User: The target is dUTP diphosphatase from Bacilli: MRRFEWVPSIDSTGLQLPKRQTAHAAGYDLFTISDVILSPRQVVLVPTGVRVRLQPDECLLVYARSSLALKYQLMLANGVGVIDADYYANAANAGHIFVPLVNIGEQEVELHRGERIAQGVFTKFLLVDEDSSSDRESEARIGGFGSTDARSSFSPR

The starting minibinder is: NNLMYKFKIAEKYLDLIEQFINKKAPDSKNMKRKLKKLQRLLKKIFALAKQIDASGGKDEKAKREVKKLAKEFDKDMVELMEDIVEFREKAAQ

The two are predicted to dock like this:
Amino acid sequence: MRRFEWVPSIDSTGLQLPKRQTAHAAGYDLFTISDVILSPRQVVLVPTGVRVRLQPDECLLVYARSSLALKYQLMLANGVGVIDADYYANAANAGHIFVPLVNIGEQEVELHRGERIAQGVFTKFLLVDEDSSSDRESEARIGGFGSTDARSSFSPR
Amino acid sequence: NNLMYKFKIAEKYLDLIEQFINKKAPDSKNMKRKLKKLQRLLKKIFALAKQIDASGGKDEKAKREVKKLAKEFDKDMVELMEDIVEFREKAAQ
Repeated sequence: MRRFEWVPSIDSTGLQLPKRQTAHAAGYDLFTISDVILSPRQVVLVPTGVRVRLQPDECLLVYARSSLALKYQLMLANGVGVIDADYYANAANAGHIFVPLVNIGEQEVELHRGERIAQGVFTKFLLVDEDSSSDRESEARIGGFGSTDARSSFSPR
Repeated sequence: NNLMYKFKIAEKYLDLIEQFINKKAPDSKNMKRKLKKLQRLLKKIFALAKQIDASGGKDEKAKREVKKLAKEFDKDMVELMEDIVEFREKAAQ
């Protein structure tokens, strides 16, 4: 399953889920659900109101929009955001995607609720070979899972 | 750095939850109580995170306490989200 959902605790009135603008666009528009003011050099976590379901081998890459850079001198503070399947329903934030924008210009910028602030591209990703070693997996199964059992990596953080 | 980023996201999300409760469920004493507890837990987590950072990441006692408080925060957040989902489902009937 691969889809965007509203997180439980937001008012989505008058808003839309991420969508592509054109039939062959790779990017899904992400929108702010709040009015946001960014002072020069300020980093603001901008709420999108959405979370994303992904397959385990997929991620959502969050990119800046060129129009924000050209018109407002806004960039992503982290360059490119990476959202993986483990982030969905994260216990601390329900998987809510925030976009960290930084104002690299000299003028205050105001963004309005419903304005496009970023775009997301779905992609598959690869792992290093040792993560996929069949010898390690075989040893774990043959060894009877003495110390391992449930996947503790999903423990709440 | 990474710890601070995680908890800054949680802080912003709690602000949005507070706005939701105040606008959509202003009479729910239960949800407000749970929200206040989460806000207190987060404040403690921030204080310990600053303490850990000041130690260059070497304060192992503070690290264990953050892990404990983060587990409590996560559990309480799930419970509040369940209350919110239940509230919205009842409002849709």

All structures and binding effects here are computed estimates, untested by experiment.

The first mutant has phenylalanine in place of binder Tyr13, which hydrogen-bonds to target Ser9 and touches Asn93, Ala94, His96 and Phe98. Is it an upgrade or a downgrade?

Advisor: A large predicted downgrade, with no reliable bound arrangement. Phenylalanine lacks the hydroxyl that bonds to target Ser9, which may matter in this sequence. The starting design remains the reference.

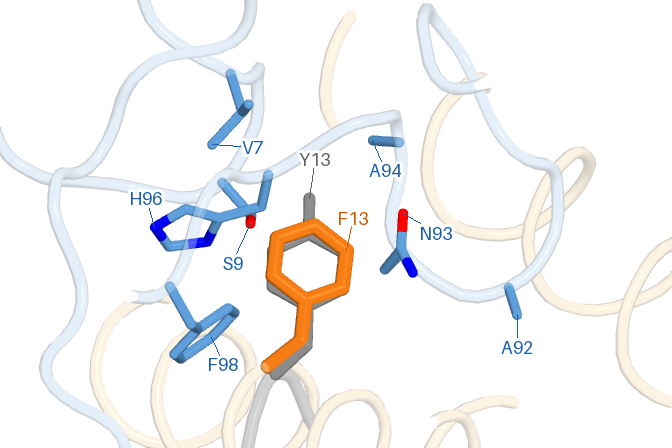
Phenylalanine (orange) in place of Tyr13 (gray), overlaid on the earlier pose, with target residues including Ser9 and Phe98 in blue. The close-ups each come from a single predicted structure, whose polar contacts are dashed; the discussion ignores those that don't recur across predictions.

User: Binder Arg88 hydrogen-bonds to the backbone of target Pro8. Briefly describe the effect of phenylalanine in its place.

Advisor: A steep predicted decline, so arginine stays. The mutant cannot be placed convincingly, perhaps because a phenyl ring cannot donate that hydrogen bond.

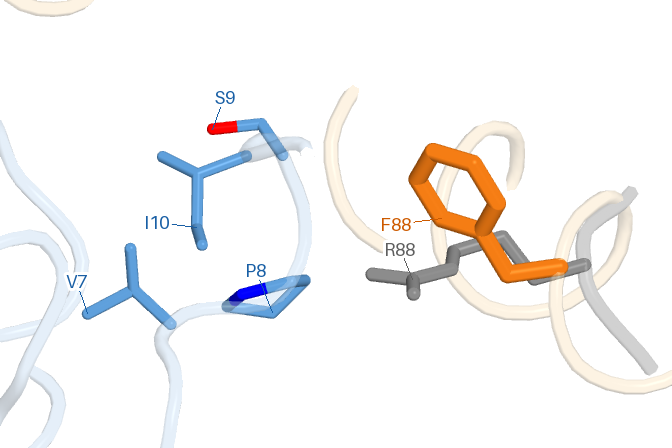
Phenylalanine in place of Arg88, overlaid on the earlier pose near target Pro8 and Ile10.

User: Alanine in place of Lys12, which lies against target Leu45 and Phe98: good idea or bad?

Advisor: Good idea: predicted affinity rises, and this becomes the reference. Ala12 still touches target Phe98. These hydrophobic strand residues probably suit a small nonpolar neighbor better than a long, charged one.

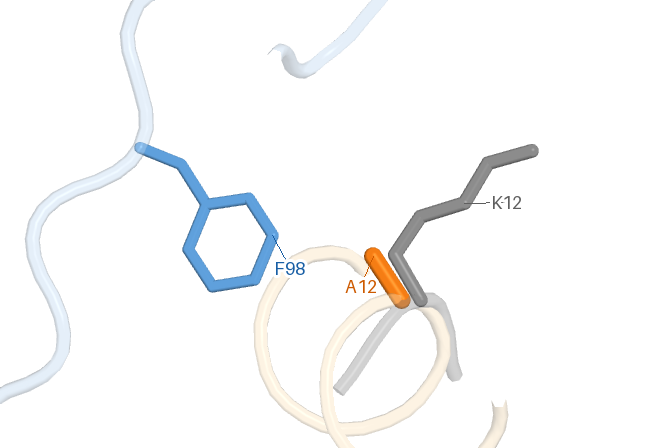
Alanine in place of Lys12 beside target Phe98, with the old binder overlaid on the new pose.

User: Binder Tyr13 keeps its contacts here and also touches target Val7. Does phenylalanine in its place raise, lower or preserve binding?

Advisor: It raises predicted binding and is carried forward. Phe13 loses target Ser9 but retains Val7, Asn93, Ala94, His96 and Phe98. Only binder Ala12 distinguishes this from the first mutant, so the hydroxyl's value apparently depends on its neighbor. The contacts do not show why.

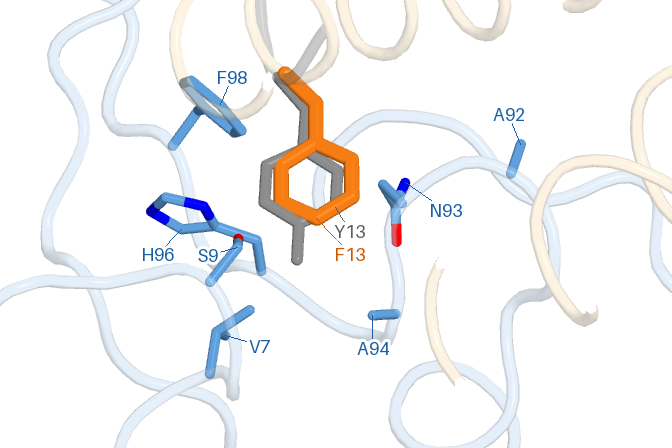
Phenylalanine in place of Tyr13, near target Val7, Ser9, Asn93 and Phe98.

User: Binder Ile45, in helix 2, has no consistent target contact. Is methionine in its place an upgrade or a downgrade?

Advisor: Neither; a predicted sideways move, so isoleucine stays. Methionine does not engage the target either, which likely explains the indifference.

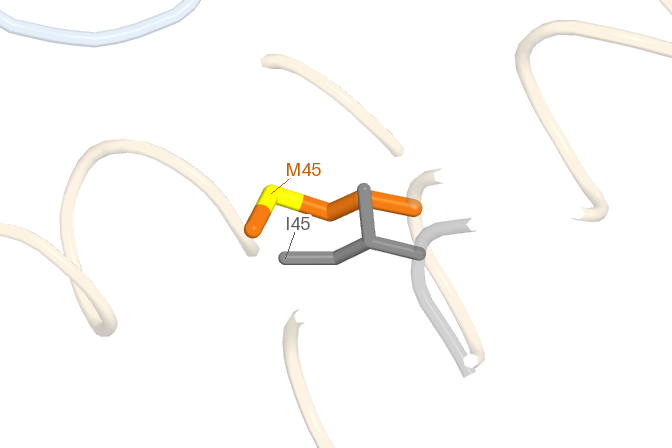
Methionine in place of Ile45, with no target residue close enough to draw.

User: Sum up the consequence of arginine in place of Ala12, which touches target Phe98.

Advisor: A sharp predicted decline, leaving no dependable complex. Alanine stays. As with lysine, a long, positive side chain seems ill-suited to this hydrophobic patch.

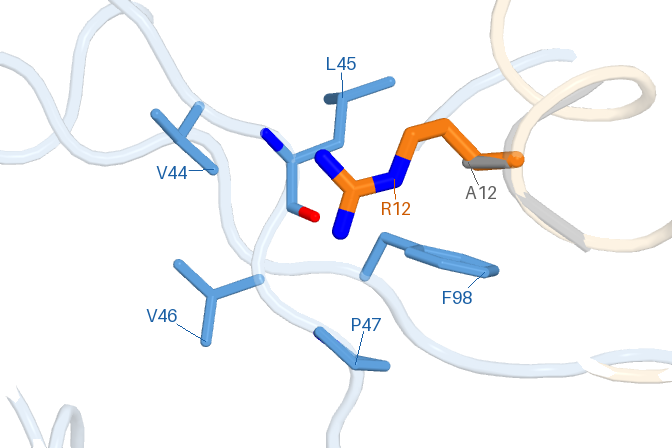
Arginine in place of Ala12, overlaid on the earlier pose near target Leu45, Pro47 and Phe98.

User: Threonine in place of Ile9, which contacts target Leu45, Asn93, Phe98 and Phe145: good idea or bad?

Advisor: Bad idea; predicted binding drops greatly, and the binder's placement becomes uncertain. Smaller, polar threonine probably fills this largely hydrophobic site poorly. Isoleucine stays.

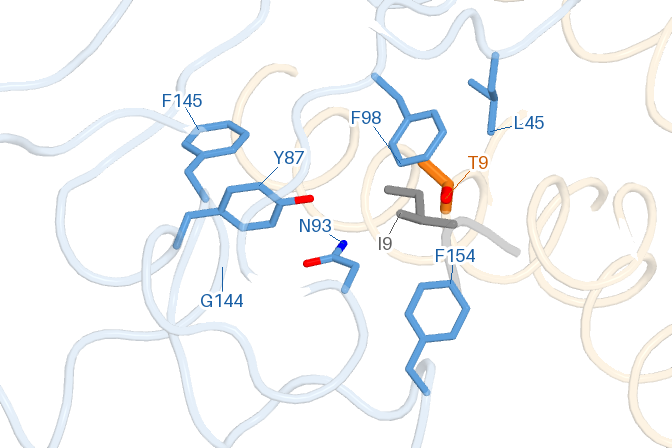
Threonine in place of Ile9, near target Leu45, Asn93, Phe98 and Phe145.

User: One mutant combines leucine in place of Phe7, which has no lasting target contact, and asparagine in place of Met77, which touches target Ala91 and Ala92. Does it raise, lower or preserve binding?

Advisor: It raises predicted binding, and both mutations enter the reference. Asn77 hydrogen-bonds to the backbone of both target alanines. Binder Leu7, Lys6, Ala10 and Leu42 gain contact with target Phe145, while Phe13 loses target Val7. Either the bonds or the added packing could help; neither mutation can be credited alone.

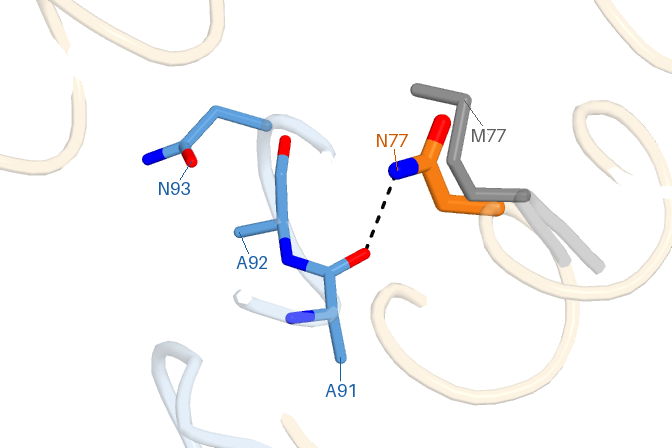
Asparagine in place of Met77, beside target Ala91, Ala92 and Asn93.

User: Take lysine in place of Ile9, which touches target Leu45, Asn93 and Phe98, with methionine in place of Ala70, which touches target Phe145. Upgrade or downgrade?

Advisor: A large predicted downgrade, so neither is kept. No trustworthy complex emerges. Lysine may bury a charge and methionine may crowd target Phe145, but their effects cannot be separated.

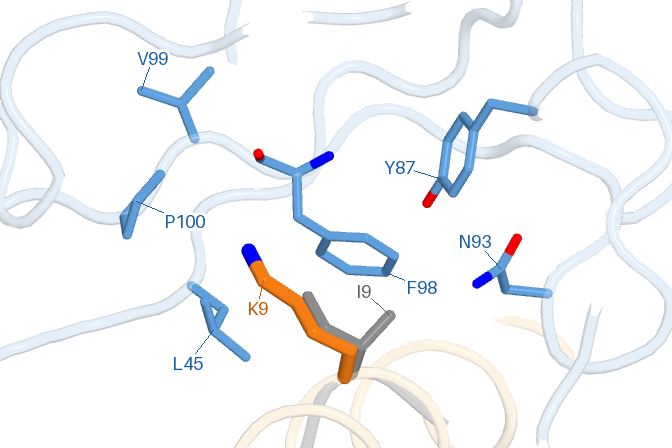
Lysine in place of Ile9, overlaid on the earlier pose near target Leu45, Asn93 and Phe98.

User: Binder Asp74 touches target Ala91 and Gly144 and hydrogen-bonds to the backbone of Phe145 and Gly146. What is predicted for glutamate in its place?

Advisor: Improvement. Glu74 joins the reference, keeping those contacts except the bond to target Gly146. Binder Phe13 and Leu42 also lose packing against target His96 and Phe145, respectively, and Asn77 loses its bond to target Ala92. Glutamate offers the same charge with longer reach, but the contacts do not explain the gain.

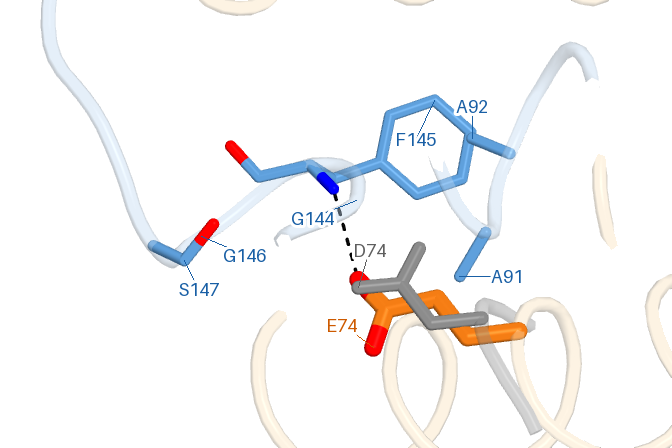
Glutamate in place of Asp74, near target Ala91, Gly144, Phe145 and Gly146.

User: Isoleucine in place of Asn77, which hydrogen-bonds to the backbone of target Ala91: good idea or bad?

Advisor: Bad idea; predicted binding falls sharply, so asparagine stays. Ile77 rests against target Ala92 but has no polar group to make the bond, a plausible cause. Elsewhere, binder Phe13 trades target Ala92 for Val7 and His96, and binder Ile45 reaches target Phe145, evidently without compensating.

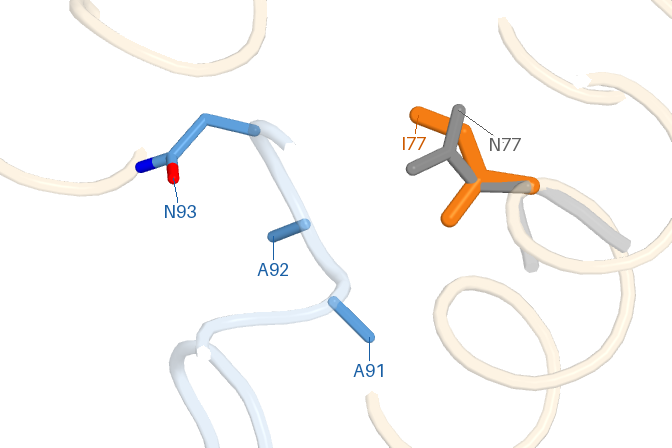
Isoleucine in place of Asn77, beside target Ala91, Ala92 and Asn93.

User: Does serine in place of Leu7, which lies against target Phe145, raise, lower or preserve binding?

Advisor: It lowers predicted binding, so leucine stays. Ser7 only grazes the ring. Amid other shifts, binder Lys24 and Met81 lose target Asp11 and Ser9, respectively. Serine is probably too small and polar to cover target Phe145.

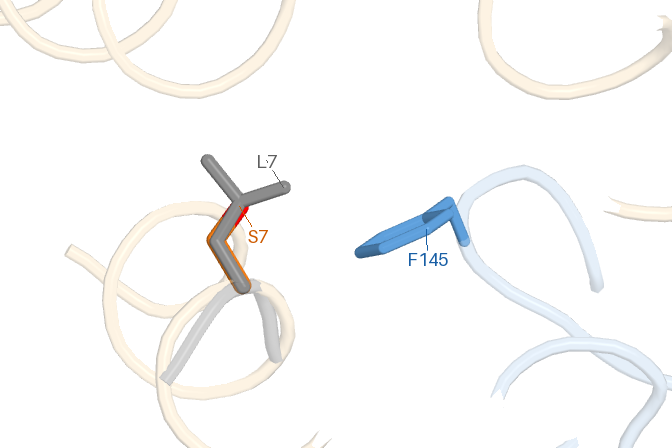
Serine in place of Leu7, beside target Phe145.

User: Binder Ile17 touches target Ser9. Is threonine in its place an upgrade or a downgrade?

Advisor: A predicted upgrade, and the new reference. Thr17 keeps the contact and adds a hydrogen bond to target Ser9. Giving that serine a polar partner likely outweighs binder Phe13 and Met81 losing target Ala92 and Pro8, respectively.

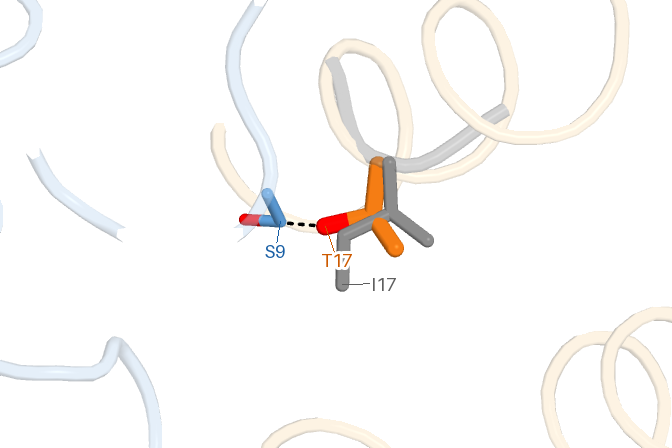
Threonine in place of Ile17, beside target Ser9.

User: Briefly, what is the effect of glutamine in place of Leu42, which just brushes target Phe145?

Advisor: Essentially none is predicted, and leucine stays. Gln42 makes no persistent target contact, suggesting that the glancing touch contributes little.

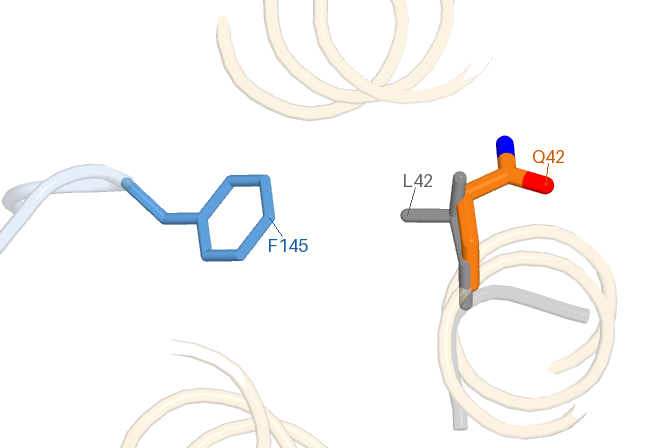
Glutamine in place of Leu42, near target Phe145.

User: Serine in place of Asn1, a loop residue without a stable target contact: good idea or bad?

Advisor: Neither, really. Predicted binding holds steady, probably because serine also leaves this terminus unengaged. The reference is unchanged.

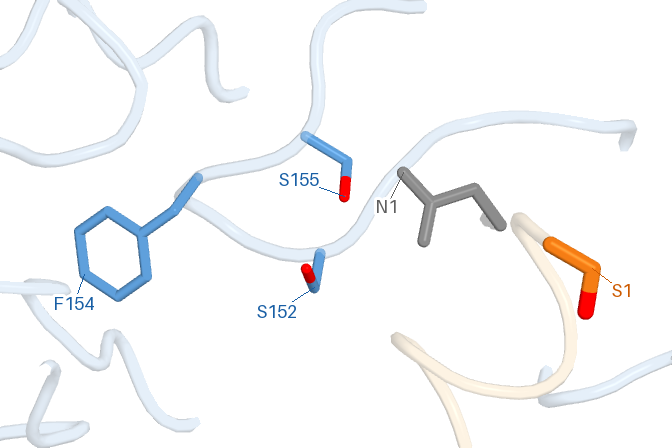
Serine in place of Asn1, with target Ser152, Phe154 and Ser155.

User: Which design ranks best, and what does this target want from a binder?

Advisor: The best design is: NNLMYKLKIAEAFLDLTEQFINKKAPDSKNMKRKLKKLQRLLKKIFALAKQIDASGGKDEKAKREVKKLAKEFEKDNVELMEDIVEFREKAAQ

It carries Leu7, Ala12, Phe13, Thr17, Glu74 and Asn77, and is predicted to bind far better than the start, with a confidently modeled interface.

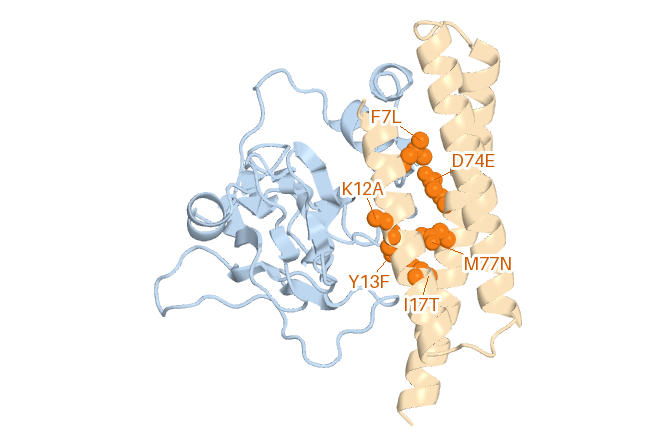
The final complex, with the target pale blue, the binder pale orange and side chains that differ from the start as orange spheres.

The predictions favor an interface carried by binder helices 1 and 3. Around target Phe98, they favor hydrophobic Ile9, small Ala12 and, given that alanine, Phe13, with Leu16 extending the patch. Target Phe145 sits among nonpolar binder residues Leu7, Ala10, Ala70 and Phe73.

Along the target's loops and exposed backbone, they favor hydrogen-bonding side chains: binder Thr17 for target Ser9, and binder Glu74, Asn77 and Arg88 for the backbone of target Phe145, Ala91 and Pro8, respectively. The mutations at binder positions 1, 42 and 45 make little predicted difference.

The predictions argue against long, positive side chains at binder position 12, small polar ones at 7 and 9, and hydrophobic replacements that remove the hydrogen bonds at 77 and 88.